Variants of a nanobody against a Nitrosopumilus Roadblock/LAMTOR2 domain-containing protein

Target, Roadblock/LAMTOR2 domain-containing protein: MEVKQMCLYDEICKKMSNLPGINFAVMINNRGRKISECKSRSIPLETDEKKLEMLFMETTLDMSMRKEFDNSFGKISAIVSFRENTTMITIPHQEDLMLLSVEPGFDHNKIVQTAYGYLTTRLQEKSLIEIPQVA

Starting nanobody, numbered sequentially along the chain: QLQLVESGGGLVQAGGSMRLSCAASGTINNVIMGWHRQAPGKQRELVAKILGLAEIYDDSVKGRFTISRDNTKNTVYLQMNSLKVEDTAVYYCAAVRVGRDEFTYWGQGTQVTVSS

Computed backbone of the complex, before any changes:
Amino acid sequence: MEVKQMCLYDEICKKMSNLPGINFAVMINNRGRKISECKSRSIPLETDEKKLEMLFMETTLDMSMRKEFDNSFGKISAIVSFRENTTMITIPHQEDLMLLSVEPGFDHNKIVQTAYGYLTTRLQEKSLIEIPQVA
Amino acid sequence: QLQLVESGGGLVQAGGSMRLSCAASGTINNVIMGWHRQAPGKQRELVAKILGLAEIYDDSVKGRFTISRDNTKNTVYLQMNSLKVEDTAVYYCAAVRVGRDEFTYWGQGTQVTVSS
Repeated sequence: MEVKQMCLYDEICKKMSNLPGINFAVMINNRGRKISECKSRSIPLETDEKKLEMLFMETTLDMSMRKEFDNSFGKISAIVSFRENTTMITIPHQEDLMLLSVEPGFDHNKIVQTAYGYLTTRLQEKSLIEIPQVA
Repeated sequence: QLQLVESGGGLVQAGGSMRLSCAASGTINNVIMGWHRQAPGKQRELVAKILGLAEIYDDSVKGRFTISRDNTKNTVYLQMNSLKVEDTAVYYCAAVRVGRDEFTYWGQGTQVTVSS
């Protein structure tokens, strides 16, 4: 994992988590492993790490299985699950996924747009990457 | 096919302000809009872009430039304050649809010249 990529993802997750209604933002690799995470000050809906790891694996698998229809319907831009206590949003980026937990009733379309606004620019954000000097 | 037309460029004194406009021929909902600039002898560089609540700025213009959009007019603006001589460049409006990695629609550019 490149340090540049991890620093950029950390900043994007932080920006997303500061948006109204976002409970957490996570970047997940294509093997279901968490790369970057930021939680808002809101109380998390799920704090069991084992359950969260299963959620990440399920999210990765679901996206992978849905790619079967890319030739027919094009690539997926976002998956939105409206649950009773949260709205879950999955956004692909390269081989990785952004997973968002959002309070019900917030504008999921605006949140998806905002995520793409940050993700599309990640390679151009030179100032987000500061490698500490070893003294 | 999205056509982009910039306006508002010109000559301005250092420390001054200028507002660029970019009119799009169609809806800019779900379109990342941006401003790039190219100074003489330099590569074209991103200045600012916007989609949803995301506003991203190059470090050299943070705090001085503001990007905004009016979706009802399909127009994007770049408000440039505290202008410096090094801001002198041709400014290009650019657009890319979500899901793409590169800007695919470009305007003709507008010259901004900052005199000392």

All structures and binding outcomes described here are computed rather than measured.

Trial 1. With glutamine in place of Leu51 in CDR2, the nanobody is predicted to be an inferior binder to the starting design. Leu51 lies against Gln113, Tyr116 and Gly117 of a target helix, whereas the variant cannot be placed reliably on the target. A polar amide probably suits the shallow surface at Gly117 less well than a hydrophobic side chain. Leucine stays.

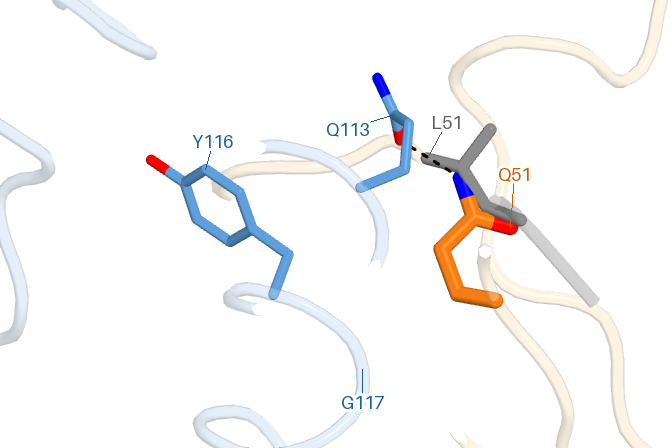
Glutamine (orange) in place of Leu51 (gray), with target Gln113, Tyr116 and Gly117 in blue. Only one of the repeated predictions is pictured each time, with dashes for its possible hydrogen bonds; the text counts only contacts that most of the models share.

Trial 2. Asparagine in place of Leu51, together with glutamine in place of Ile56, is predicted to reduce affinity relative to the starting design. Ile56, also in CDR2, extends the hydrophobic contact to target Tyr118 and Thr121. The variant has no dependable bound structure. Burying polar groups may be costly here, but the two effects cannot be separated, and neither mutation is kept.

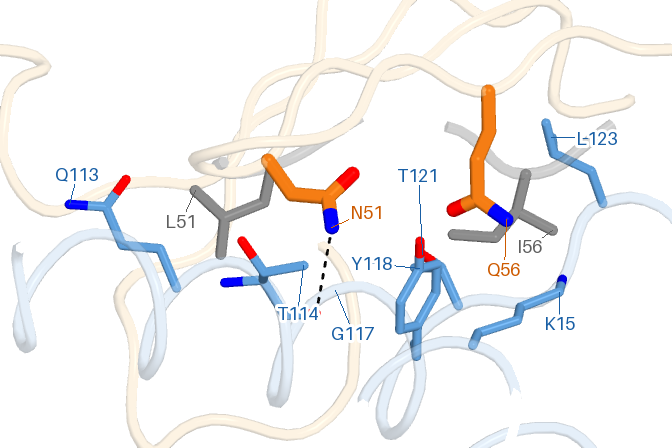
Asparagine in place of Leu51 and glutamine in place of Ile56, with target residues including Gln113, Gly117, Tyr118 and Thr121.

Trial 3. For asparagine in place of Leu51 plus isoleucine in place of Val98 in CDR3, computed affinity is far lower than that of the starting design. Both original residues contact target Tyr116, and the variant's contacts are uncertain. The result fits a need for hydrophobicity at position 51 without isolating it. The pair is dropped.

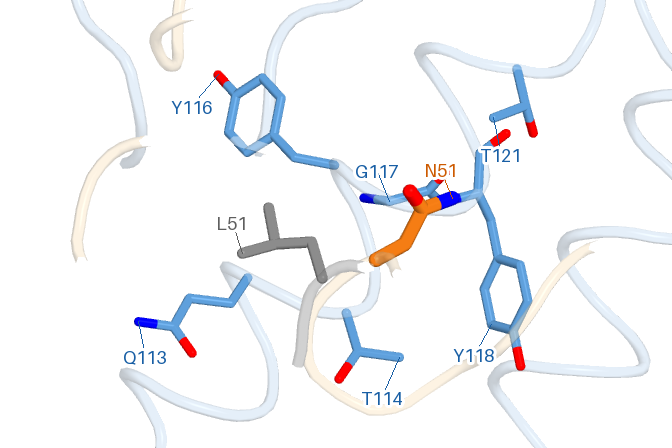
Asparagine in place of Leu51, overlaid on the earlier pose, with target residues including Gln113, Tyr116 and Gly117.

Trial 4. The variant with tyrosine in place of Leu53 in CDR2 is expected to bind more tightly than the starting design, and becomes the best design so far. Both side chains rest against target Leu19, Lys110 and Thr114, and a backbone hydrogen bond to Thr114 persists. The ring may cover this patch well, but the pose also shifts, and the unchanged contacts do not explain the gain.

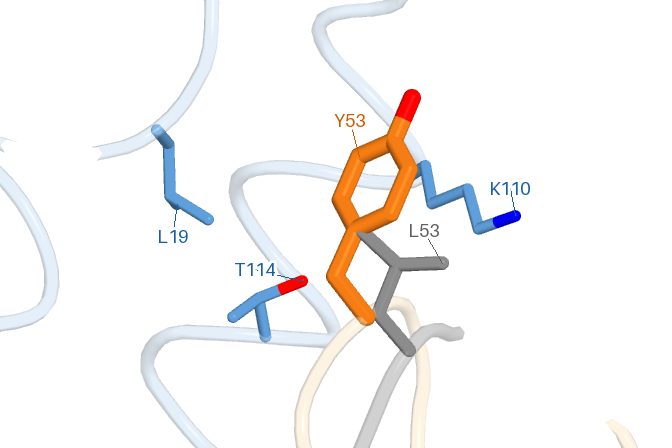
Tyrosine in place of Leu53, with target Leu19, Lys110 and Thr114.

Trial 5. With glycine in place of Tyr53, the binder's modelled hold on the target is far weaker than in the best design so far. No side chain remains to cover target Leu19, Lys110 and Thr114, and no clear binding arrangement emerges. Lost packing and a more flexible loop are both plausible causes. Tyr53 is retained.

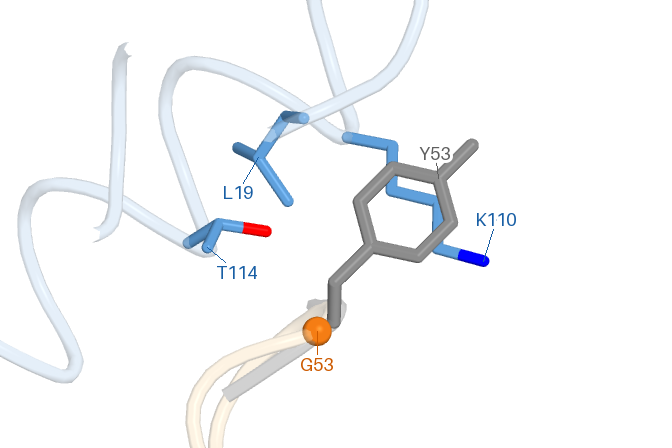
Glycine in place of Tyr53, with target Leu19, Lys110 and Thr114.

Trial 6. With valine in place of Ile32 in CDR1 and glutamate in place of Asp101 in CDR3, the variant seems, by prediction, to bind more strongly than the best design so far. Ile32 sits against target Thr120, while the smaller valine only grazes Tyr116, Gly117 and Thr120. Asp101 has no consistent partner, but the longer glutamate forms a hydrogen bond to target Thr121. Either mutation could be responsible, and both are carried forward.

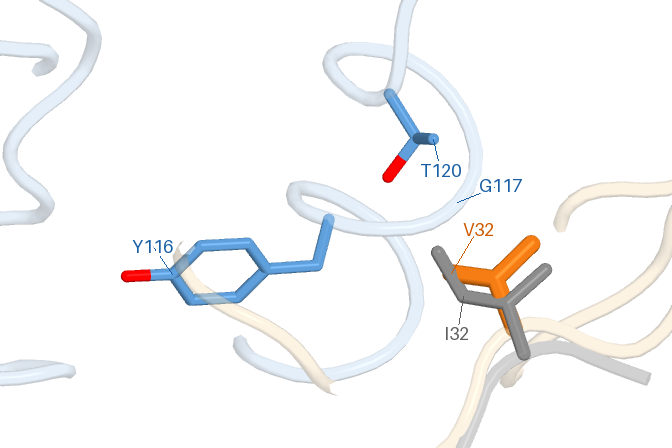
Valine in place of Ile32, with target Tyr116, Gly117 and Thr120.

Trial 7. With lysine in place of Tyr57 in CDR2, the nanobody is predicted to be a poorer binder than the best design so far. Neither residue touches the target consistently, so the contacts leave the loss unexplained. Tyr57, which may help support its loop, stays.

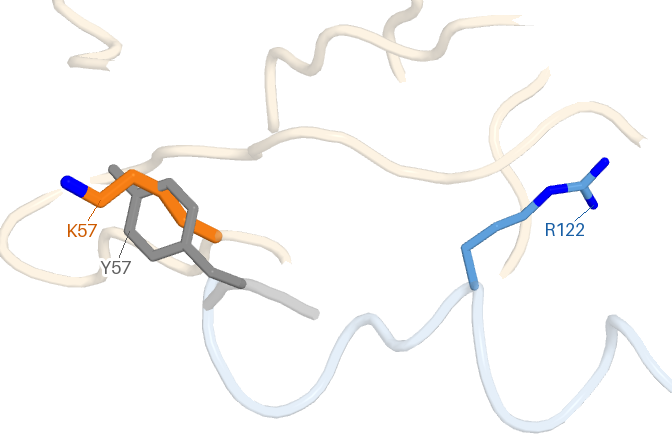
Lysine in place of Tyr57, with target Arg122.

Trial 8. Aspartate in place of Glu101 is predicted to roughly preserve the affinity of the best design so far. The pose shifts, and the hydrogen bond to target Thr121 gives way to a glancing contact with Gln124. That bond therefore appears dispensable, which suggests that Val32 matters more to the gain in trial 6. Glu101 remains.

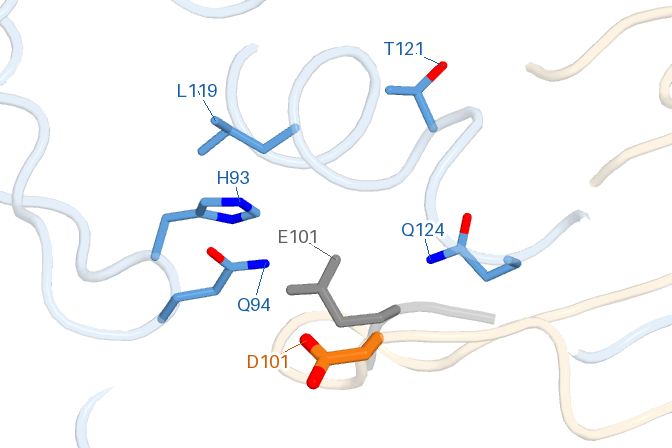
Aspartate in place of Glu101, with target residues including Thr121 and Gln124.

Trial 9. For isoleucine in place of Val98, computed affinity is higher than that of the best design so far, and the mutation is adopted. Both residues contact target Tyr116, and the extra methylene group may fit more closely against its ring. This suggests that isoleucine alone does not account for the loss in trial 3, although the surrounding sequence differs.

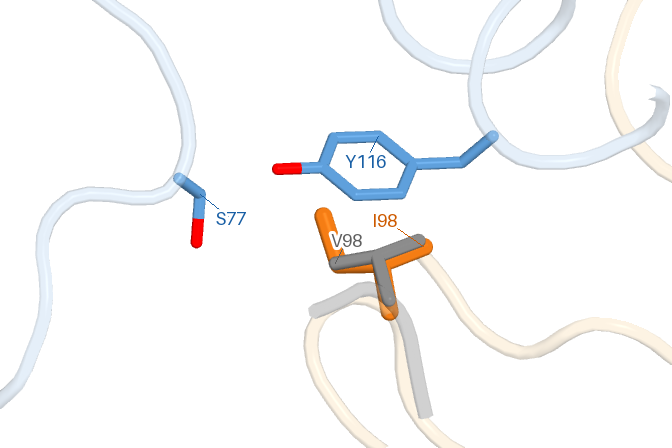
Isoleucine in place of Val98, with target Ser77 and Tyr116.

Trial 10. The variant with leucine in place of Tyr53 is expected to bind about as tightly as the best design so far. Contacts with target Leu19, Lys110 and Thr114 persist, as does the backbone hydrogen bond. Tyrosine stays, but its advantage in trial 4 does not recur in this background. The position seems to need hydrophobic bulk more than a ring specifically.

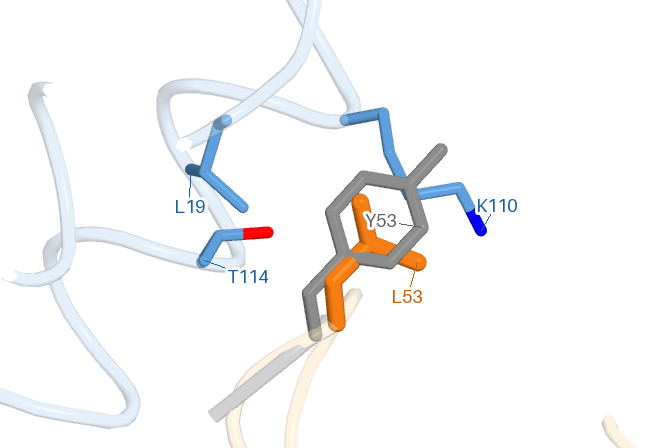
Leucine in place of Tyr53, with target Leu19, Lys110 and Thr114.

Trial 11. With leucine in place of Gly99 in CDR3, the modelled hold on the target is stronger than in the best design so far. Glycine only brushes target Tyr116. Leucine settles against that ring and the target loop residues Lys75, Ile76 and Ser77, and its backbone forms a hydrogen bond to Lys75. The pose shifts, bringing binder framework residue His36 against target Leu123, with a hydrogen bond to its backbone, and binder Leu46 against target Gln124. The broader interface probably explains the gain, and Leu99 is kept.

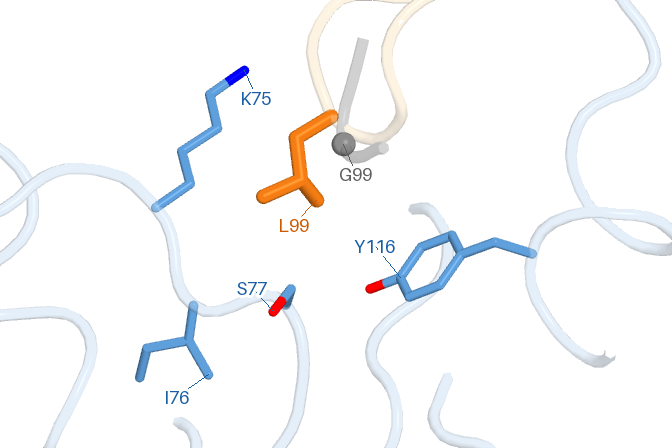
Leucine in place of Gly99, with target Lys75, Ile76, Ser77 and Tyr116.

Trial 12. With proline in place of Val32 and lysine in place of Ala54 in CDR2, predicted binding appears far weaker than for the best design so far. In that design, Val32 meets target Thr120, and Ala54 nestles against target Thr114, Gly117 and Tyr118. The variant's position is unresolved. Proline could distort the backbone and lysine could crowd the helix, but neither effect is isolated. Both are discarded.

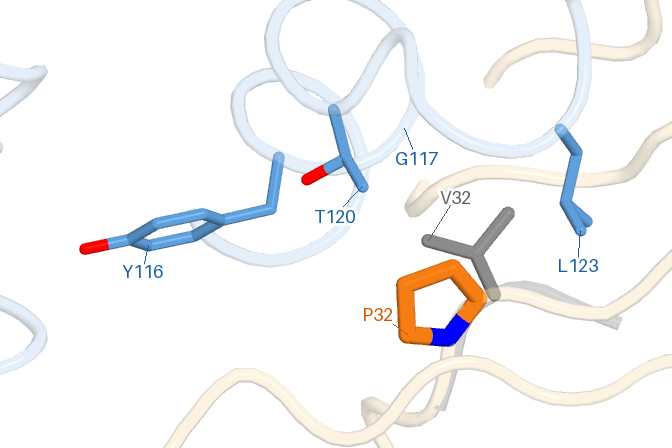
Proline in place of Val32, overlaid on the earlier pose, with target Tyr116, Gly117, Thr120 and Leu123.

Trial 13. With tyrosine in place of both Gly52 and Ile56 in CDR2, the nanobody is predicted to be a far poorer binder than the best design so far. Gly52 skims target Lys110, Gln113 and Thr114, while Ile56 leans on target Tyr118. The variant yields no trustworthy pose, perhaps because one or both rings are too bulky so near the helix. Neither is kept.

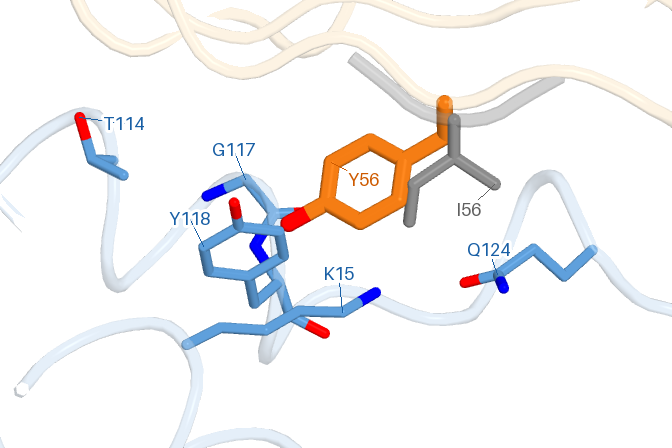
Tyrosine in place of Ile56, overlaid on the earlier pose, with target residues including Thr114, Gly117 and Tyr118.

Trial 14. Tryptophan in place of Arg100 in CDR3 is predicted to reduce affinity greatly relative to the best design so far. The mutation removes a positive charge near target Lys75, which should relieve repulsion, but tryptophan finds no lasting partner. Although binder Val32 gains contact with target Leu123, hydrogen bonds from the binder's Leu99 backbone to target Lys75 and from binder Thr104 to target Arg122 disappear. The bulky ring may disturb CDR3. Arg100 stays.

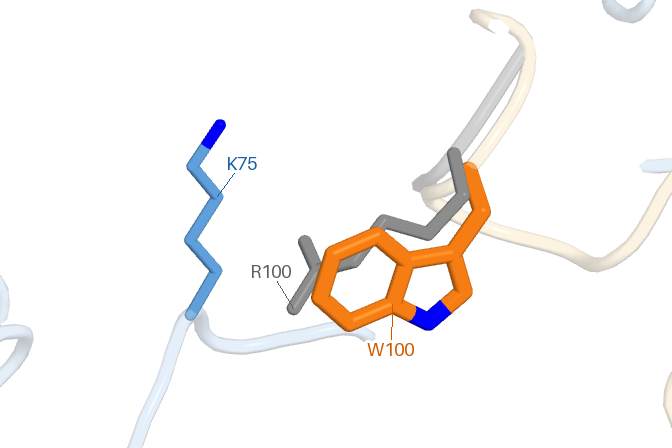
Tryptophan in place of Arg100, with target Lys75.

Trial 15. For glutamate in place of Asn30 in CDR1 plus isoleucine in place of Tyr105 in CDR3, computed affinity is far lower than that of the best design so far. Asn30 forms a hydrogen bond to target Gln113, which glutamate scarcely contacts. Neither residue at position 105 engages the target consistently, and binder Leu46 loses its contact with target Gln124. The missing bond and an indirect effect of Ile105 could each contribute. Both mutations are dropped.

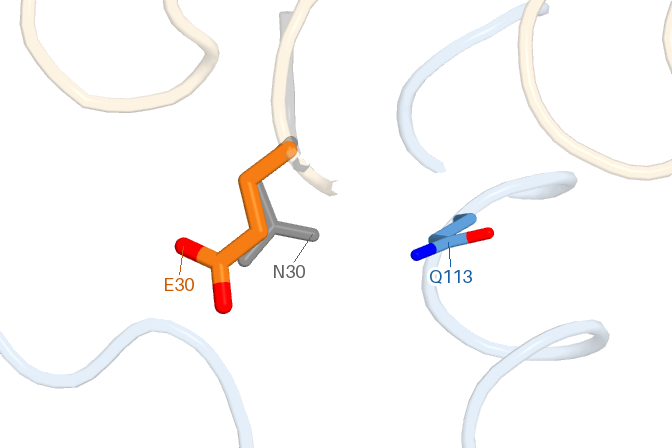
Glutamate in place of Asn30, with target Gln113.

The best design overall is that of trial 11, which carries Val32, Tyr53, Ile98, Leu99 and Glu101 and is predicted to bind far better than the starting design.

Final nanobody: QLQLVESGGGLVQAGGSMRLSCAASGTINNVVMGWHRQAPGKQRELVAKILGYAEIYDDSVKGRFTISRDNTKNTVYLQMNSLKVEDTAVYYCAAVRILREEFTYWGQGTQVTVSS

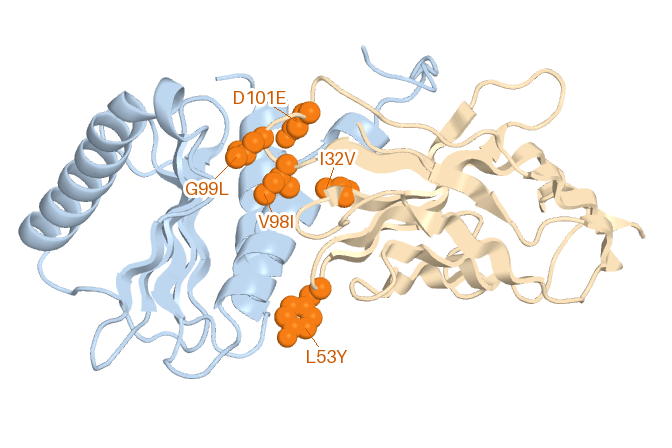
The final complex, with the target pale blue, the binder pale orange and side chains that differ from the start as orange spheres.

The predictions favor a binder that covers the target helix from Lys110 to Gln124 with mostly hydrophobic side chains and reaches the loop at Lys75 to Ser77. In CDR2, this means leucine at position 51 and tyrosine or leucine at 53, alongside the small Gly52 and Ala54 and the aliphatic Ile56. In CDR3, Ile98 and Leu99 are favored around target Tyr116, with Arg100 retained and either glutamate or aspartate at 101. In CDR1, Val32 meets target Thr120, and the Asn30 amide pairs with target Gln113. The confidently modelled final interface also includes hydrogen bonds from binder His36, Lys49 and Thr104 and packing by Leu46, Val96 and Trp106, none of them tested by mutation.

The predictions disfavor a polar amide at binder position 51, glycine at 53, lysine at 57 and tryptophan at 100. They also disfavor Pro32 with Lys54, Tyr52 with Tyr56, and Glu30 with Ile105, although these are assessed only as pairs.